# Designing a minibinder against a DUF1937 domain-containing protein

The target was a DUF1937 domain-containing protein from Roseicitreum antarcticum.

Target sequence: MTALSPDYPVWPMLFAAGSRHRVSPLLHLGAGVGRVARHAPAGIQYLATPFTKLVRGPGGTYCATAAFDASARAGLHARRLALAGVTAISPIVQAVEICATRPGIGAGAGLPDPLDEAFWADWCRPLLWASRSVIVPAIPGWSKSVGVWREVVWALDRNMPVFVYAGGLEGDDGQ

Starting binder sequence: SEEEKEEWKKLRVRFLELVEKISNDPNPSKEDKEELAEVAMKMMMMDVEAFIEIVSKLDEDSQQFLKKALGNKFFGQ

Modelled complex:
Amino acid sequence: MTALSPDYPVWPMLFAAGSRHRVSPLLHLGAGVGRVARHAPAGIQYLATPFTKLVRGPGGTYCATAAFDASARAGLHARRLALAGVTAISPIVQAVEICATRPGIGAGAGLPDPLDEAFWADWCRPLLWASRSVIVPAIPGWSKSVGVWREVVWALDRNMPVFVYAGGLEGDDGQ
Amino acid sequence: SEEEKEEWKKLRVRFLELVEKISNDPNPSKEDKEELAEVAMKMMMMDVEAFIEIVSKLDEDSQQFLKKALGNKFFGQ
């Protein structure tokens, strides 16, 4: 994408750009595990999932139960991909474990706020940079996530495939 | 709202009609391709997650047609 891509989700603009010669073979709409297995380059694939809005409880604070649920859902998508021979890494699964791990005896200050988007964006960046594609599972609300949007635009700008799923875990075996 | 639900139903019906018409036409008209793109844009503005679900059930040729029609409409190609 060009420098004209907004820093907030405008999916119709991005999908319309999918007709351009450079982007058209990269952007897979309505994908699933089968499409990823057939078209993803060899290597590690990145599971881009919403986090911050999903893990806010009443009052806007971090909800550990919601974070565990988000991690479990990302893990189920990773499991489906693993069974198809695709290594997919979810930063959410790892981040939730980091946030849940208690410091040992004598440990210093804990991690920044789990809702610190800048910290977690920086932490995720090496994982994204090491990945060969971006996979967007059909988790409700994915289209409103600024983080998912930024990761998708970043990937397309670097000629990485992006797979936008249709359907959730229920009844979706891939497309 | 009930108004949005009714508009979504109309758009979905028209979208699928256009996809079928274009799929069965070796030389689809410019008007049909432009209308397909316009209907798709409206649907995405209303609910992109539901739109992607519909697109996933189309065959590959129809999905490529849709991408091309959207590009032509949005960028004037």

All the structures and binding effects described here were predicted by computer, and none was measured.

1. The first step was M45->F + S56->T + F75->W. The binder's M45, in helix 2, lay against target P12, its S56, in helix 3, against target G30, and its loop residue F75 against target A16, A17 and R20. Predicted binding was greatly reduced, and the starting design remained the running best. No reliable binding arrangement emerged. All three changes added bulk, so crowding was a possible cause.

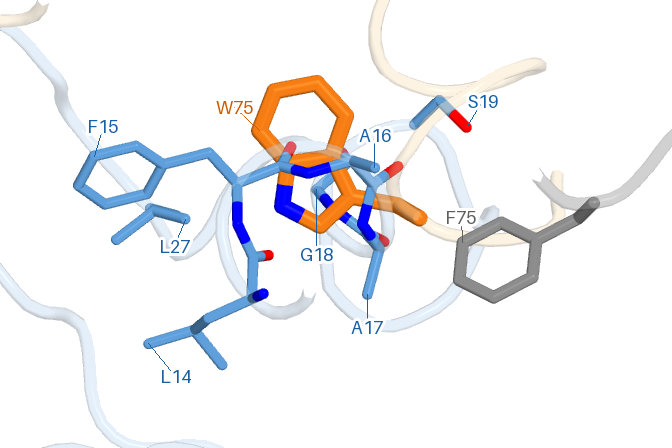
F75->W is overlaid on the earlier pose near target A16 and A17, with the old side chain gray, the new one orange and target residues blue. Here and below, any dashes link polar atoms that lie close in one sampled model; the text goes by what most predictions agree on, which may be fewer bonds.

2. Next came V48->Q + Q64->H + F75->Y. Binder V48, in helix 3, nestled against target W11 and F15, Q64 in helix 4 grazed target S24, and F75 covered the target's A16 loop. Again predicted binding was sharply reduced, with no trustworthy model of the complex. A polar amide may have been a poor substitute for valine beside two aromatic rings.

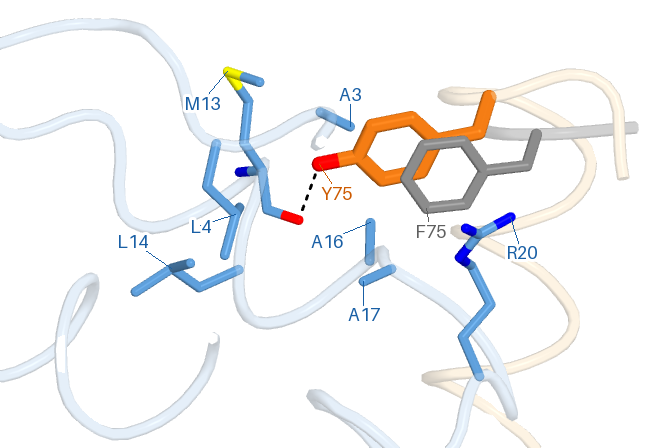
F75->Y is shown with target A16, A17 and R20.

3. This step combined L58->H + F74->S + F75->L. The binder's loop residue L58 had no lasting target contact, while F74 in helix 4 touched target M13 and A16, alongside F75. The combination reduced predicted binding and left the binder's placement uncertain. Removing two neighboring rings probably cost nonpolar surface against the target loop.

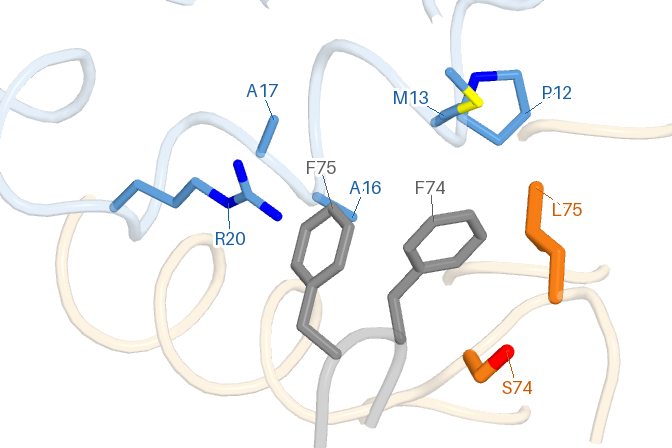
F74->S + F75->L is overlaid on the earlier pose by target M13, A16, A17 and R20.

4. Then came E49->L + S56->P + F75->Y. Binder E49, in helix 3, hydrogen-bonded to the target backbone at G141, W142 and S143, and to the S143 side chain. S56 and F75 still met target G30 and the A16 loop. The result was a large reduction in predicted binding, without a credible pose. Leucine could not make glutamate's hydrogen bonds, and proline may have distorted helix 3.

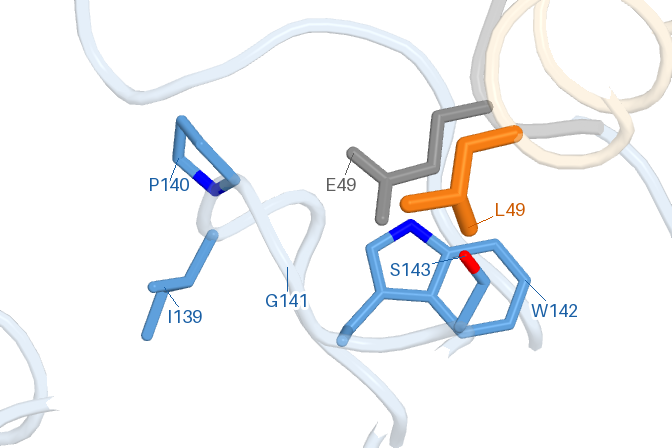
E49->L is overlaid on the earlier pose beside target G141, W142 and S143.

5. The changes here were M44->W + E49->Q + I52->L. Binder M44, in helix 2, touched target P12 and F15, E49 held the target backbone around W142, and I52 in helix 3 met target F15, L29 and A166. Predicted binding was heavily reduced, and no dependable complex formed. Glutamine kept glutamate's size but lacked its charge, which may have mattered, though the two reshaped nonpolar side chains could equally have fitted badly.

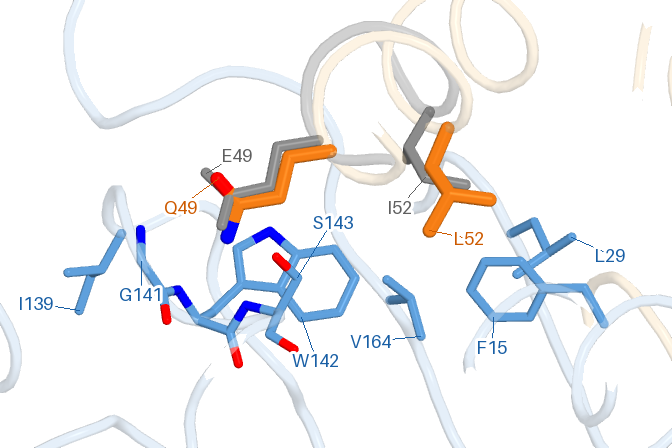
E49->Q + I52->L is overlaid on the earlier pose among target F15, L29, W142 and S143.

6. The following step was I52->V + E53->Q, both in helix 3. Binder I52 rested on target F15, L29 and A166, and E53 hydrogen-bonded to the backbone of target G167. This left predicted binding essentially unchanged, so the starting design stayed the running best. V52 now touched target F15, W142 and V164, while Q53 gave up the hydrogen bond and leaned on target A166. Either both changes were tolerated or their effects cancelled.

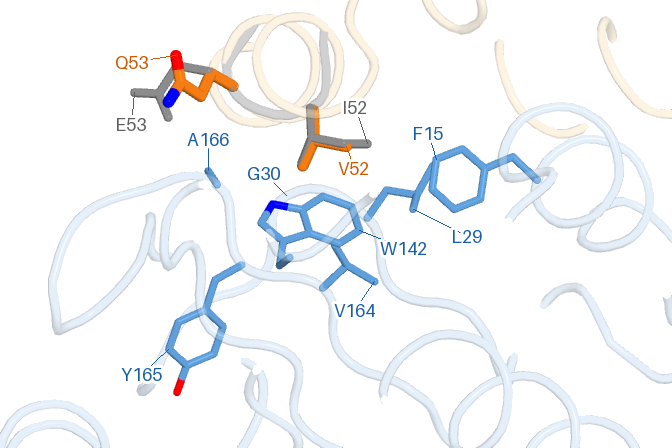
I52->V + E53->Q is shown with target F15, L29, W142, V164 and A166.

7. Another pair followed, M44->L + E53->D. Binder M44 lay on target P12 and F15, and E53 reached the target's G167 backbone. Predicted binding was reduced, with no clear pose. Both replacements had less reach. Since step 6 had lost the G167 bond without net cost, the loss of flexible methionine was a reasonable suspect.

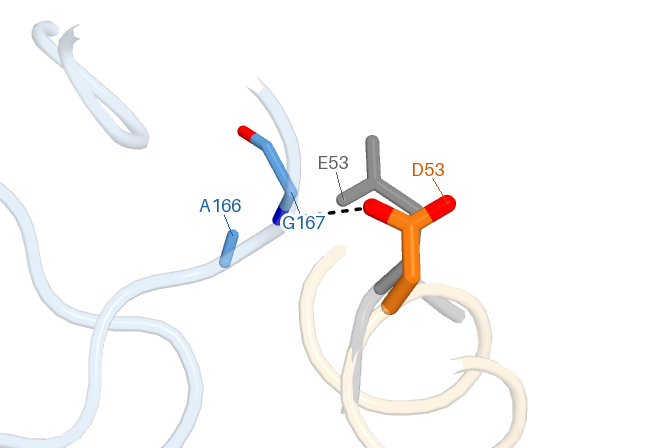
E53->D is shown beside target A166 and G167.

8. This step brought together I52->V + G71->S + G76->N. Binder I52 contacted target F15, L29 and A166, G71 in helix 4 only brushed target A16 and S19, and G76 in the final loop made no steady contact. Predicted binding improved, and this design became the running best with all three changes. The binder shifted, seating V52 among target L29, W142, V164 and A166. S71 lightly touched target F15 and S24, and N76 stayed clear. Binder E53, K67 and L70 gained contact with target A166, S24 and F15, respectively, while V48 left F15, L70 left A16 and F74 left M13. The smaller valine may have allowed the new seating, and replacing glycines may have steadied the binder, but no change was tested alone.

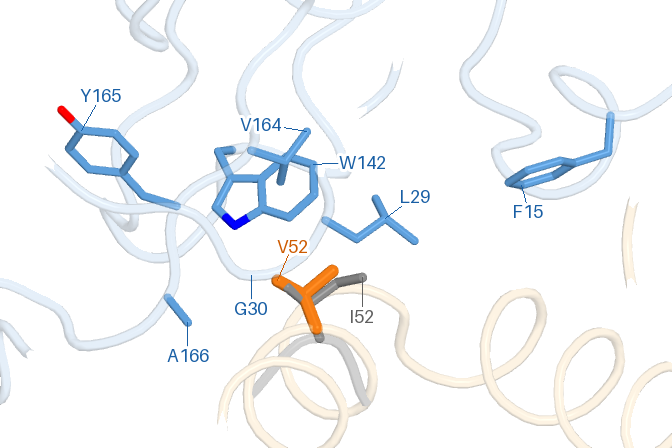
I52->V is shown among target F15, L29, W142, V164 and A166.

9. On that new background came V48->L + K67->Y + F74->I. Binder V48 now touched target W11, W142 and S143, K67 in helix 4 hydrogen-bonded to the backbone of target S24 and L27, and F74 lay on target F15 and A16. A steep reduction in predicted binding followed, and the pose was unreliable. Leucine at 48 or the rigid ring at 67 may have been too bulky, and position 74 lost its flat aromatic face.

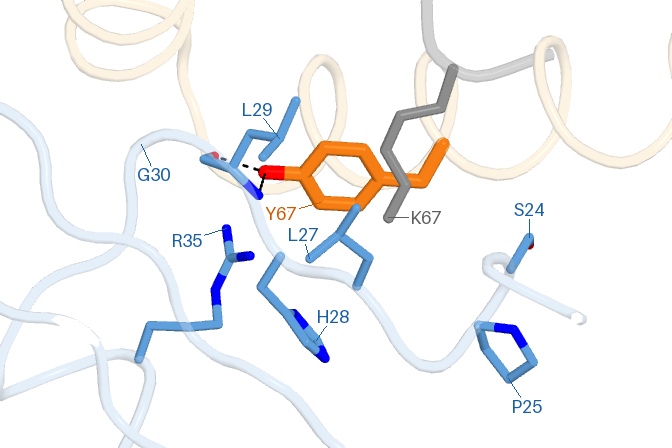
K67->Y is shown near target S24, L27 and L29.

10. Next was M45->A + V55->P + F74->Y. Binder M45 touched target V10 and P12, V55 in helix 3 touched target L29, and F74 covered target F15 and A16. These changes greatly reduced predicted binding and gave no convincing complex. Alanine removed most of a nonpolar side chain, and proline, lacking a backbone NH, probably disturbed the helix.

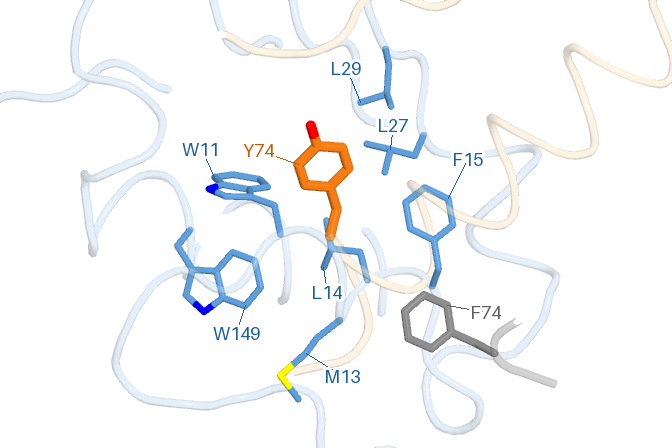
F74->Y is overlaid on the earlier pose near target M13, L14 and F15.

11. The step after that was M41->L + E49->R + V55->I. Binder M41, in helix 2, skimmed target P12, E49 bonded to target G141 through S143, and V55 met target L29. Predicted binding was strongly reduced, with no settled placement. The likeliest cause was arginine, a positive hydrogen-bond donor, at a site whose backbone NH groups seemed to favor a negative acceptor.

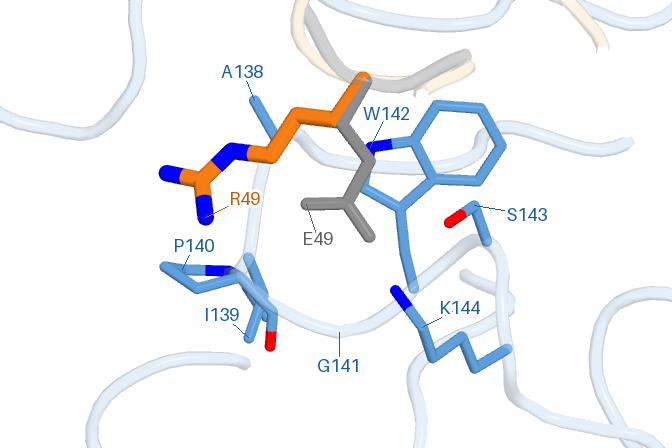
E49->R is overlaid on the earlier pose beside target G141, W142 and S143.

12. Then came V48->T + V52->I + S71->Y. Binder V48 sat against target W11, W142 and S143, V52 against target L29, W142, V164 and A166, and S71 at the edge of target F15 and S24. Against the running best, predicted binding was much reduced. The binder moved. T48 kept the same neighbors, but I52 touched only target F15 and W142, and Y71 lay on target A16 and R20. Binder K67 lost target S24 and E53 lost A166, while K67 gained S19 and F74 regained M13. The larger side chains at 52 and 71 may have undone the seating reached in step 8.

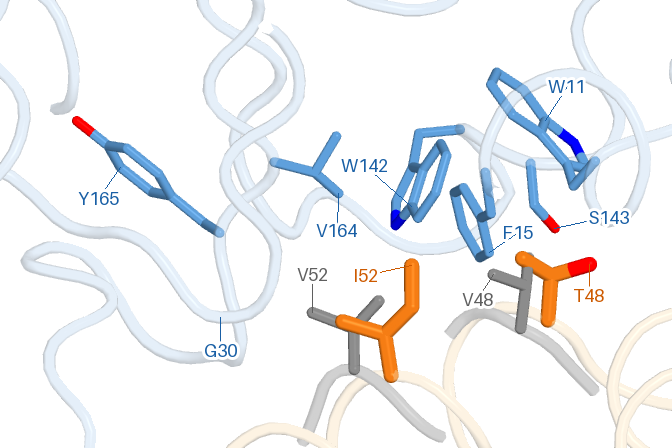
V48->T + V52->I is shown with target W11, F15, W142, S143 and V164.

13. This step tried V52->Y + S71->T + F74->I. Binder V52 occupied the patch around target L29 and V164, S71 lay just beside target S24, and F74 rested on target F15 and A16. Predicted binding suffered a large reduction, and no pose could be trusted. Tyrosine was probably too big for valine's space, although the other two changes may also have contributed.

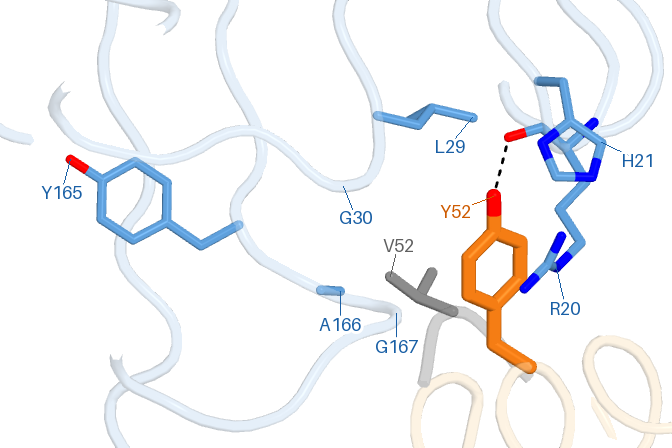
V52->Y is shown near target L29, G30, Y165 and A166.

14. The next pair was E49->I + S71->Q. Binder E49 made its hydrogen bonds around target S143, and S71 had slight contact with target F15 and S24. Once more predicted binding was greatly reduced, leaving the complex ill-defined. Isoleucine offered no side-chain hydrogen bonds, and glutamine may have needed more room than serine.

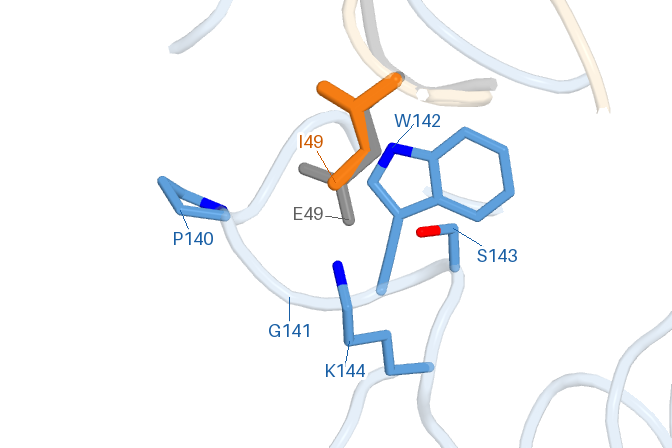
E49->I is overlaid on the earlier pose beside target G141, W142 and S143.

15. Then came W8->F + K67->L. Binder W8, in helix 1, had no persistent target contact, while K67 touched target S24 and hydrogen-bonded to the backbone of S24 and L27. Predicted binding was greatly improved, and both changes entered the running best. L67 traded those bonds for contact with target F15, S24 and L29. Binder E49 lost its backbone bonds to target G141 and W142 but kept a hydrogen bond to S143. Leucine probably suited this largely nonpolar patch, sparing the cost of burying lysine's charge without the rigid bulk of tyrosine. F8 stayed off the interface, but an effect through the binder's fold could not be excluded.

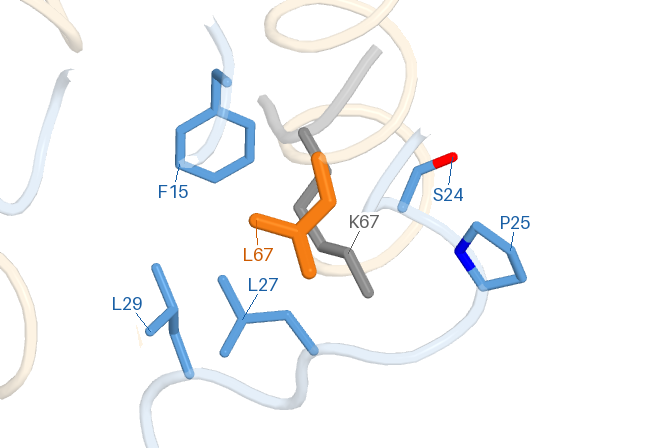
K67->L is shown with target F15, S24, L27 and L29.

The best design overall came from step 15 and carried W8->F + I52->V + K67->L + G71->S + G76->N. Its interface was modelled with confidence, and its predicted binding was greatly improved over the start.

Final binder sequence: SEEEKEEFKKLRVRFLELVEKISNDPNPSKEDKEELAEVAMKMMMMDVEAFVEIVSKLDEDSQQFLLKALSNKFFNQ

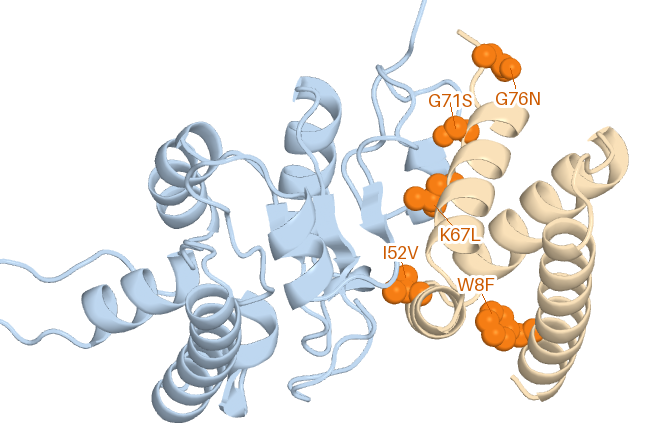
The final complex shows the target in pale blue, the binder in pale orange and the side chains that differ from the start as orange spheres.

So what did this target want? The predictions favored a nonpolar core of modestly sized side chains, with binder V48 against target W11 and W142, V52 against L29, V164 and A166, V55 against L29, and L67 and L70 against F15. Flexible methionines at binder 41, 44 and 45 covered target P12, and phenylalanines at 74 and 75 covered target F15, A16 and the S19 to R22 loop.

Around that core, the predictions favored glutamate at binder 49, facing target S143, and a small serine at 71, which finally bonded to the target's S24 backbone. Binder E60 formed salt bridges with target R35 and R38, and Q63 and N72 hydrogen-bonded to target R35 and R22, though these three were never varied. Binder E53 bonded to target G167 but appeared to tolerate glutamine.

The predictions argued against replacing E49, F74, F75 or the methionines, adding bulk at 48, 52 or 71, and putting proline in helix 3. Because every step combined changes, each of these preferences remained an inference.